Researcher: The target is an mRNA interferase from Gammaproteobacteria.

Target sequence: MAYKRGGIYLANFNPSKGTEAGKIRPCVVMQSDLLNEAGHPSTTVLPLTTQLIDDAAPLRYRINSRDNLKTDSDIMLDQTRTIDNQRIKGNILTSLSNAEIIEVEMLWQTVLGFD

Starting binder: MKEVKFDEKFEKAVEEHFEILFLLRALNLMEDEEFEEIYEKNVKWLMKVLEKMMSKEEAEKTVKRILEKAKEAVAKRQ

Computed backbone of the complex, before any changes:
């Protein structure tokens, strides 16, 4: 099954530089579904953390627990990773709404310096 | 696996994917070994997709164009 943009999945970030991002963490898929549906072998993701920081936009976007995401989390917009699809594990935990995807994308583009 | 339609939207999605990959490397947010592994795998994948619909020579030229555009985009962002 193809991964979906805005879907949140567990991923293995080990081994990593700096070790903080080397854990198994939830991550949100930001990659275009055009690539996901075509079988692209790697995926661009943003990891989540339960170490919450209030008022940290554009670096953090708060997602409350829901579905199989059991703990309130921040999407870390400054921790973009491109990872091999084999690092993504299991079924979808939850999905961002369309409105949430738009908000995350806006913050993400700001952090990456796109326009 | 869905059949690939190589149109302007798909090419832009591929270009943006490489742009992000190059940006992560330029910002020193990806180790050299991980970058090279992902880069080579992605280029091979793109070649296989393109060779289903054009000659190998044309596919190589198309991949080169996409990579050059992605590198130029990263350079403009400083």
């Amino acid at each position: 099954m193809a991964y979906k943009r805005g879907g949140i999945y567990l991923a293995n970030f080990n081994p990593s530089k700096g070790t903080e991002a080397g854990k198994i963490r939830p991550c949100v898929v930001m990659q275009s579904d055009l690539l996901n549906e075509a079988g692209h072998p790697s995926t661009t993701v943003l990891p989540l953390t339960t170490q919450l920081i209030d008022d940290a936009a554009p670096l953090r976007y708060r997602i409350n627990s829901r579905d199989n995401l059991k703990t309130d989390s921040d999407i870390m917009l400054d921790q973009t990773r491109t990872i091999d699809n084999q690092r993504i594990k299991g079924n979808i935990l939850t999905s961002l709404s369309n409105a949430e995807i738009i908000e995350v994308e806006m913050l993400w583009q700001t952090v990456l310096g796109f326009d | 696996m869905k059949e690939v339609k190589f149109d302007e939207k798909f090419e832009k999605a591929v270009e943006e994917h490489f742009e992000i990959l190059f940006l992560l490397r330029a910002l020193n947010l990806m180790e050299d070994e991980e970058f090279e592994e992902i880069y080579e795998k992605n280029v091979k994948w793109l070649m296989k997709v393109l060779e289903k619909m054009m000659s190998k020579e044309e596919a190589e030229k198309t991949v080169k164009r996409i990579l050059e555009k992605a590198k130029e985009a990263v350079a403009k962002r400083q």

Modeller: All structures and binding effects here are computed predictions, not experimental findings.

Researcher: Are Lys2Arg and Lys41Arg expected to increase the binder's affinity?

Modeller: No, a decrease is expected. The binder's loop residue Lys2 forms a salt bridge with target Glu37, which Arg2 loses despite having the same charge. In helix 2, Arg41 keeps lysine's contacts with target Pro41 and Asp84. Binder Glu19 and Ile20 also lose contact with target Phe114. The starting binder remains the working design.

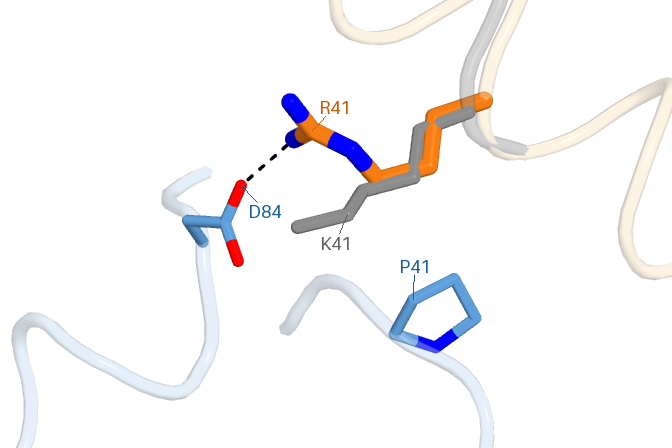
Lys41Arg beside target Pro41 and Asp84, with the old side chain gray, the new one orange and target residues blue. Here and below, any dashes link polar atoms that lie close in one sampled model; the text counts only contacts that most of the models share.

Researcher: Following Ala13Val, Glu19Asp and Leu24Phe, how does the binder compare?

Modeller: It is predicted to bind far worse. These helix 1 positions originally meet target Leu35, Phe114 and the Thr80–Arg81 stretch, respectively. The larger valine or phenylalanine might crowd the interface, but the variant cannot be placed reliably, so the cause is unclear.

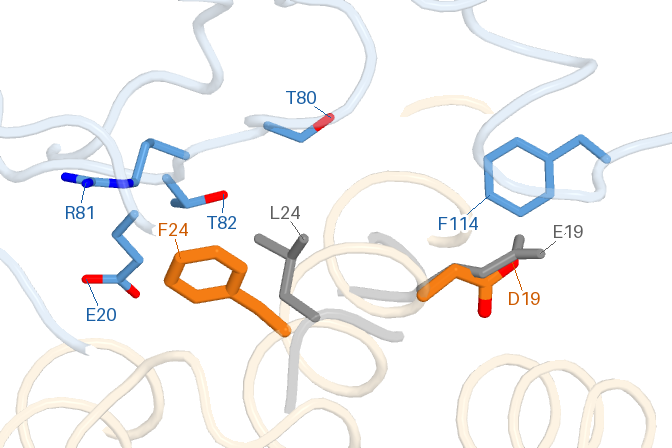
Leu24Phe and Glu19Asp near target Thr80, Arg81, Thr82 and Phe114.

Researcher: Which way do Met30Leu and Glu31Leu shift affinity?

Modeller: Downward, by prediction. In the loop after helix 1, Met30 rests against target Thr82, whereas leucine only grazes it and Arg81. Leu31 still meets target Lys17, but without a complementary charge. Binder Leu24 gains contact with Thr82, while Ile20 loses Phe114.

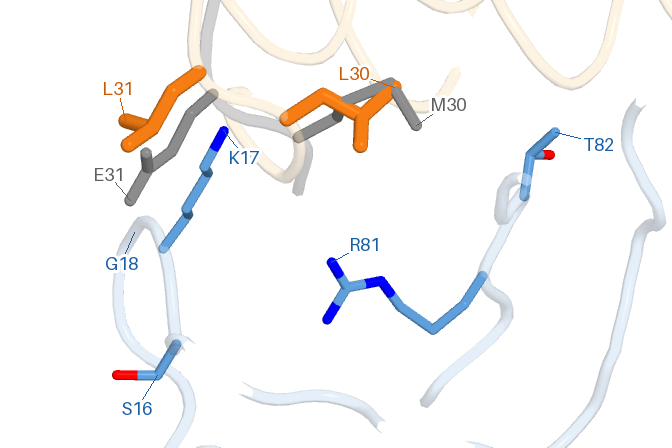
Glu31Leu and Met30Leu near target Lys17, Arg81 and Thr82.

Researcher: Is binding diminished with Leu23Arg and Arg77Met?

Modeller: Yes, it is predicted to be. Leu23 in helix 1 lies against target Leu112 and Phe114. Arginine keeps Phe114 and hydrogen-bonds to the Leu112 and Gly113 backbone, but gives up the leucine packing. In helix 3, Met77 loses arginine's Gly113 hydrogen bond and Phe114 contact. The new polar bonds apparently don't compensate.

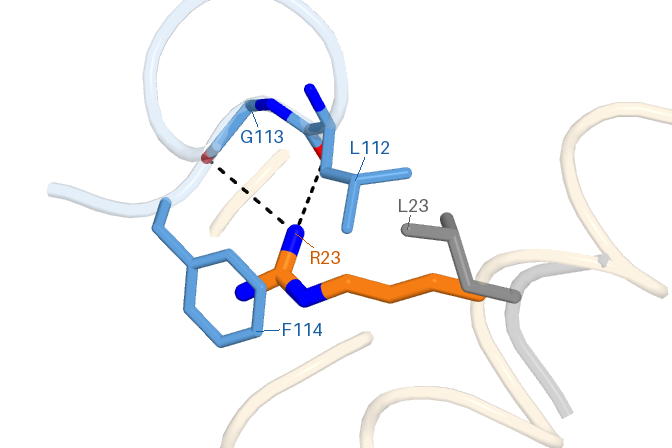
Leu23Arg beside target Leu112, Gly113 and Phe114.

Researcher: Should Ala13Gly, Glu19Arg and Trp45Tyr raise affinity?

Modeller: No, a large decrease is expected, and no dependable complex emerges. Trp45 in helix 2 covers target Ala38 through Pro41 and hydrogen-bonds to the Gly39 backbone, which the smaller tyrosine may not reproduce. Glycine also removes the methyl facing target Leu35, and arginine reverses the charge beside target Phe114, so any of them could contribute.

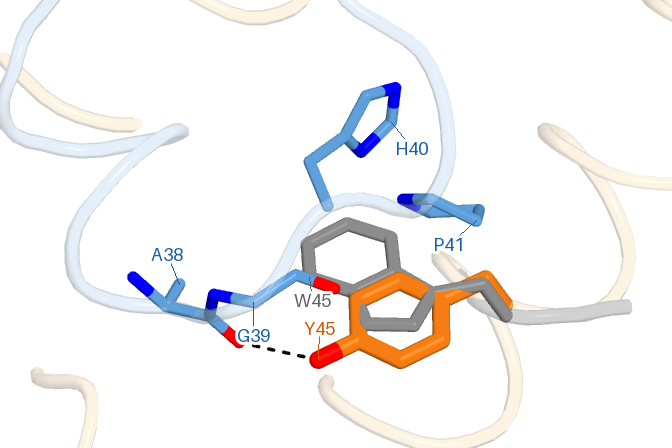
Trp45Tyr beside target Ala38, Gly39, His40 and Pro41.

Researcher: How does a variant with Glu19Ile, Leu23Phe and Glu34Arg compare?

Modeller: It is modelled as binding worse. Ile19 keeps the contact with target Phe114, but Phe23 loses it, retaining only Leu112. Glu34 in helix 2 just brushes target Arg81 and Thr82, while its replacement puts a positive charge near target Arg87, where repulsion is plausible.

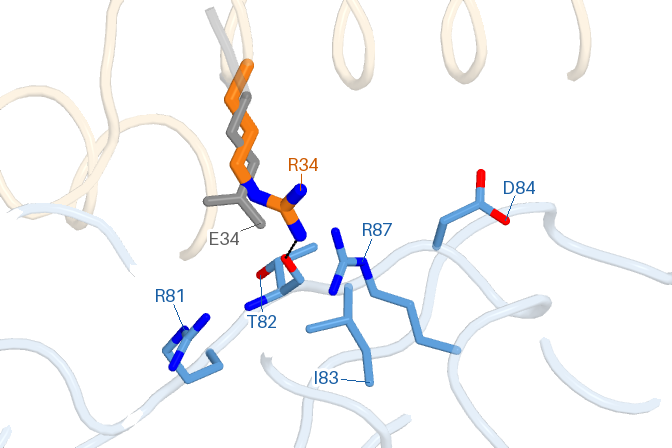
Glu34Arg near target Arg81, Asp84 and Arg87.

Researcher: In which direction do Leu24Gln and Arg77Leu move affinity?

Modeller: Upward, in the prediction. Gln24 keeps leucine's packing on target Thr80 and Arg81, and adds hydrogen bonds to the backbone and side chain of Thr82. An amide seems well suited to this polar strand. Leu77 loses the hydrogen bond to target Gly113 but lies against it and Phe114, while binder Ile20 loses target Thr44 and Phe114. Neither mutation is isolated, and both enter the working design.

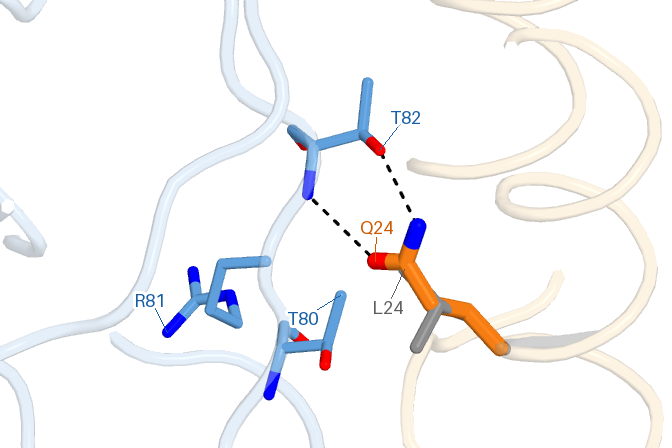
Leu24Gln beside target Thr80, Arg81 and Thr82.

Researcher: Do Lys2Met and Phe10Gln diminish binding?

Modeller: Yes, the predicted loss is large, and the binder's position becomes uncertain. Methionine cannot form Lys2's salt bridge with target Glu37. Phe10 in helix 1 covers target Leu34, Leu35 and Ala38, a nonpolar helical patch that probably suits glutamine poorly.

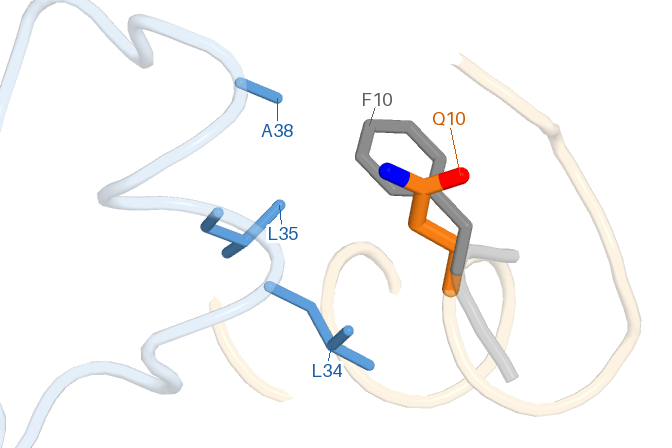
Phe10Gln beside target Leu34, Leu35 and Ala38.

Researcher: Is higher affinity expected from Leu23Met and Gln24Ile?

Modeller: No, lower affinity is expected. Met23 only skims target Leu112 and Phe114, where leucine sits snugly. Ile24 still contacts target Thr80 through Thr82, but its side chain cannot hydrogen-bond. That fits a useful role for the amide, although the looser packing could also matter.

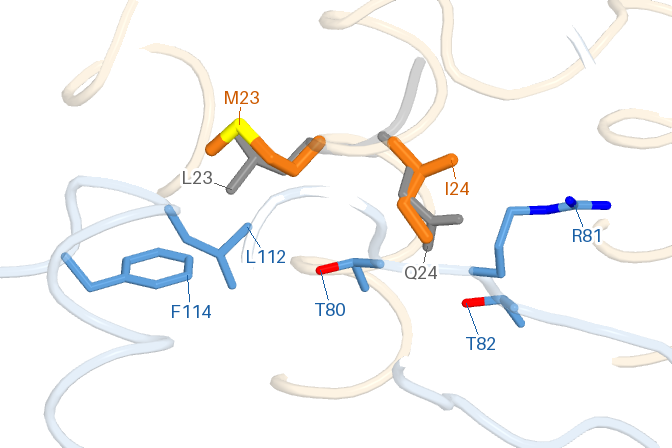
Gln24Ile and Leu23Met near target Thr80 through Thr82, Leu112 and Phe114.

Researcher: After Lys9Gly, Val14Ser and Leu23Glu, how does binding compare?

Modeller: It is predicted to be far worse, with no trustworthy arrangement to inspect. Lys9 and Val14 make only glancing contact with target Leu34 and Leu35, but glycine and serine might destabilize helix 1. Glu23 would bring a charge to the hydrophobic target residues Leu112 and Phe114.

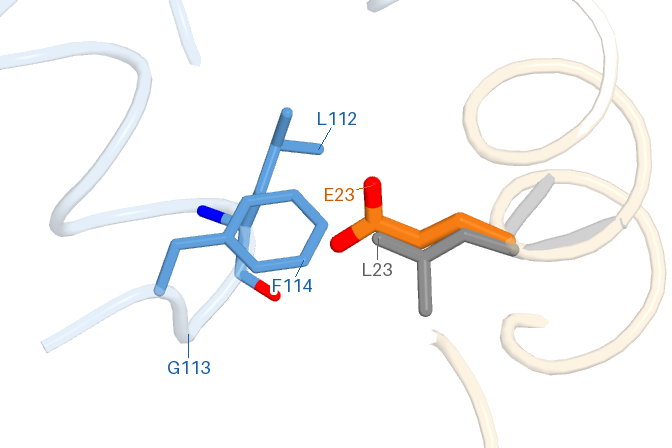
Leu23Glu, laid onto the earlier design's pose, beside target Leu112, Gly113 and Phe114.

Researcher: Where do Phe10Tyr, Gln24Tyr and Asn42Tyr take affinity?

Modeller: Sharply downward, by prediction, and the docking is unreliable. Tyr10 adds a hydroxyl at the target's Leu34–Leu35 patch, and Tyr24 removes the amide that bonds to target Thr82. Asn42 in helix 2 touches target His40 and hydrogen-bonds to target Ser42, a site where a bulky ring may not fit.

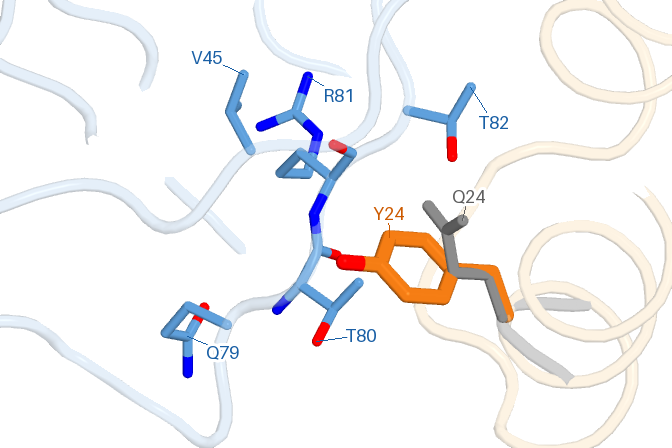
Gln24Tyr, laid onto the earlier design's pose, near target Thr80, Arg81 and Thr82.

Researcher: Is binding weakened by Asn28Gly, Glu31Gly and Glu34Asp?

Modeller: No, it is predicted to be enhanced. Loop position 28 has no lasting target contact either way, and Gly31 gives up the contact with target Lys17. In the working design Glu34 forms a salt bridge with target Arg81, whereas the shorter Asp34 pairs with Lys17. The contacts don't clearly explain the gain, though glycines might relax the loop. All three are carried forward.

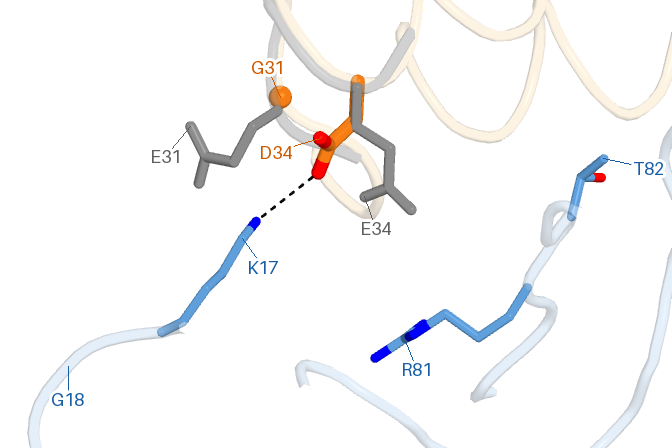
Glu34Asp and Glu31Gly near target Lys17, Arg81 and Thr82.

Researcher: Are Met30Ile and Asn42Ser expected to increase affinity?

Modeller: Yes, an increase is expected. Position 30 hardly touches target Thr82 before or after. The binder's new Ser42 hydrogen-bonds to target His40 instead of target Ser42. Binder His17 also switches a hydrogen bond from target Gln31 to His40, and Trp45 gains target Leu35. The smaller serine may allow a closer fit, even though binder Glu37 now approaches the like-charged target Asp84. Both mutations join the working design.

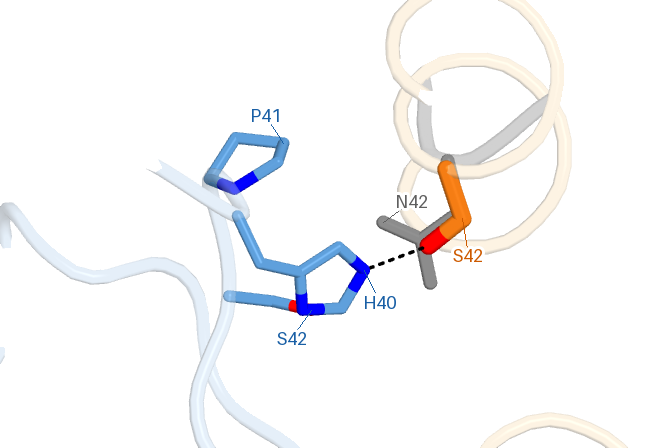
Asn42Ser beside target His40, Pro41 and Ser42.

Researcher: With Phe10Leu, Leu29Phe and Asp34Asn, how does the binder fare?

Modeller: It is modelled as binding worse. Leu10 meets the same target residues as phenylalanine, and Phe29 in the loop turns a faint contact into packing on target Asp78 and Thr80. Asp34, by now only grazing target Arg81, loses its charge. Binder Leu27 replaces Leu23 against target Leu112. The contacts give no clear cause.

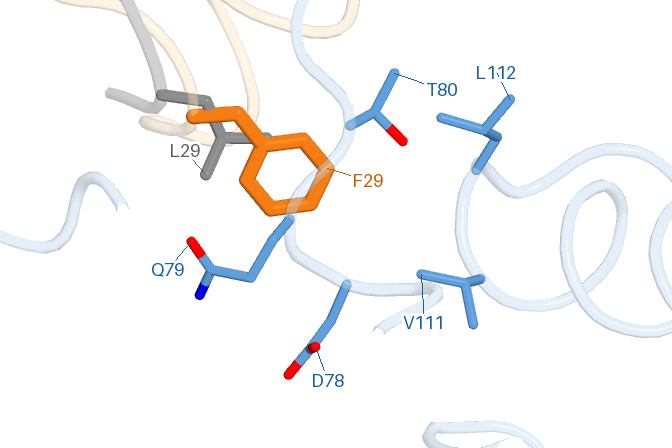
Leu29Phe near target Asp78, Gln79 and Thr80.

Researcher: Which way do His17Phe and Leu27Arg shift affinity?

Modeller: Neither way; predicted affinity is about the same. In helix 1, Phe17 trades histidine's hydrogen bond to target His40 for wider packing across Leu35, His40 and Thr82. Arg27 hydrogen-bonds to the backbone of target Val111 and Leu112, where leucine makes no stable contact. Gains and losses may cancel, and neither mutation is kept.

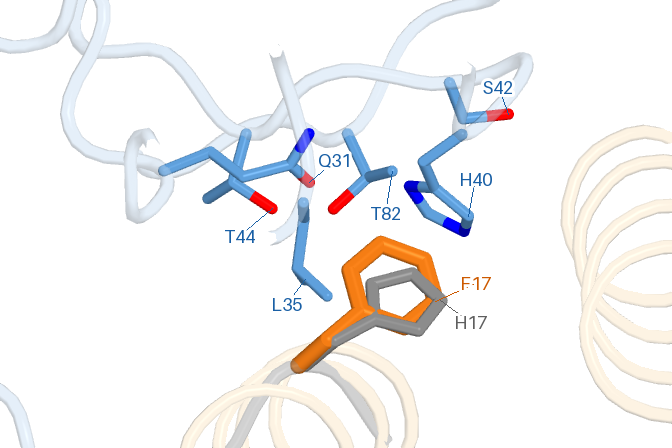
His17Phe near target Leu35, His40 and Thr82.

Researcher: Is binding diminished with Met1Gln and Lys9Glu?

Modeller: No, it is predicted to be essentially unchanged. Gln1 loses the terminal methionine's contact with target Ala38, while Glu9 rests on target Leu34 more firmly than lysine does. The working design stays as it is.

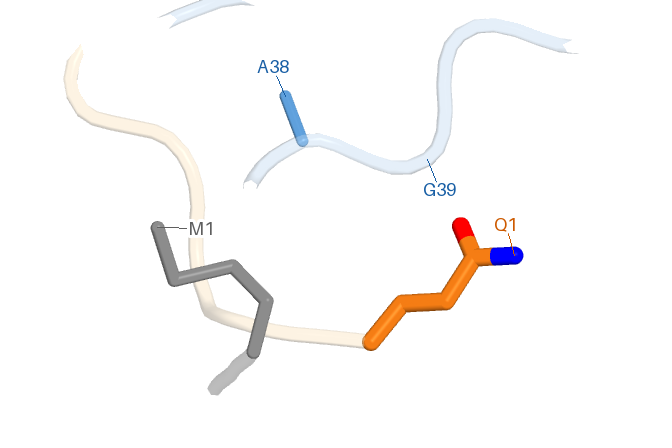
Met1Gln, with the old binder laid onto the new pose, near target Ala38 and Gly39.

Researcher: Which design is best overall?

Modeller: The one carrying Leu24Gln, Asn28Gly, Met30Ile, Glu31Gly, Glu34Asp, Asn42Ser and Arg77Leu. It is predicted to bind far better than the start, with a confidently modelled interface.

Final binder: MKEVKFDEKFEKAVEEHFEILFLQRALGLIGDEDFEEIYEKSVKWLMKVLEKMMSKEEAEKTVKRILEKAKEAVAKLQ

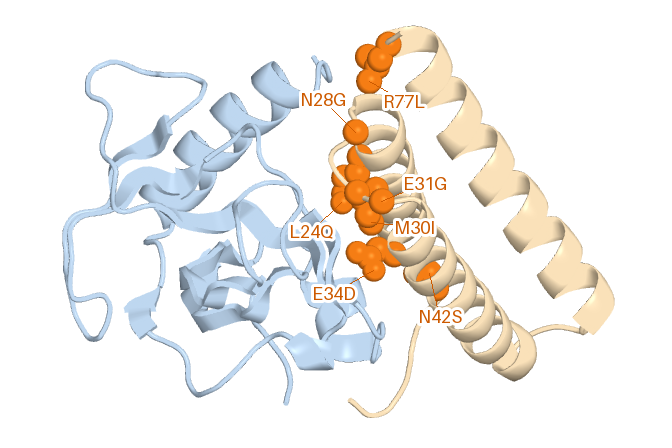
The whole final complex, with the target pale blue, the binder pale orange and side chains that differ from the start as orange spheres.

Researcher: What does this target want from a binder?

Modeller: The predictions favor hydrophobic cover on two patches. Binder Phe10 and Ala13 meet the target's Leu34–Ala38 helix, with Trp45 extending over the adjoining loop. Binder Ile20, Leu23 and Leu77 cover target Trp108, Leu112 and Phe114.

Between these patches, they favor well-placed polar groups: Gln24 for target Thr82, a small Ser42 alongside His17 for target His40, and Lys41 for target Asp84. Position 34 fares best as an acid near the target's basic residues.

They disfavor variants that replace Phe10, Leu23 or Trp45, put an aromatic ring or isoleucine at 24, add bulk at 42 or place a positive charge at 34. Every step combines mutations, so these preferences are inferred rather than established position by position.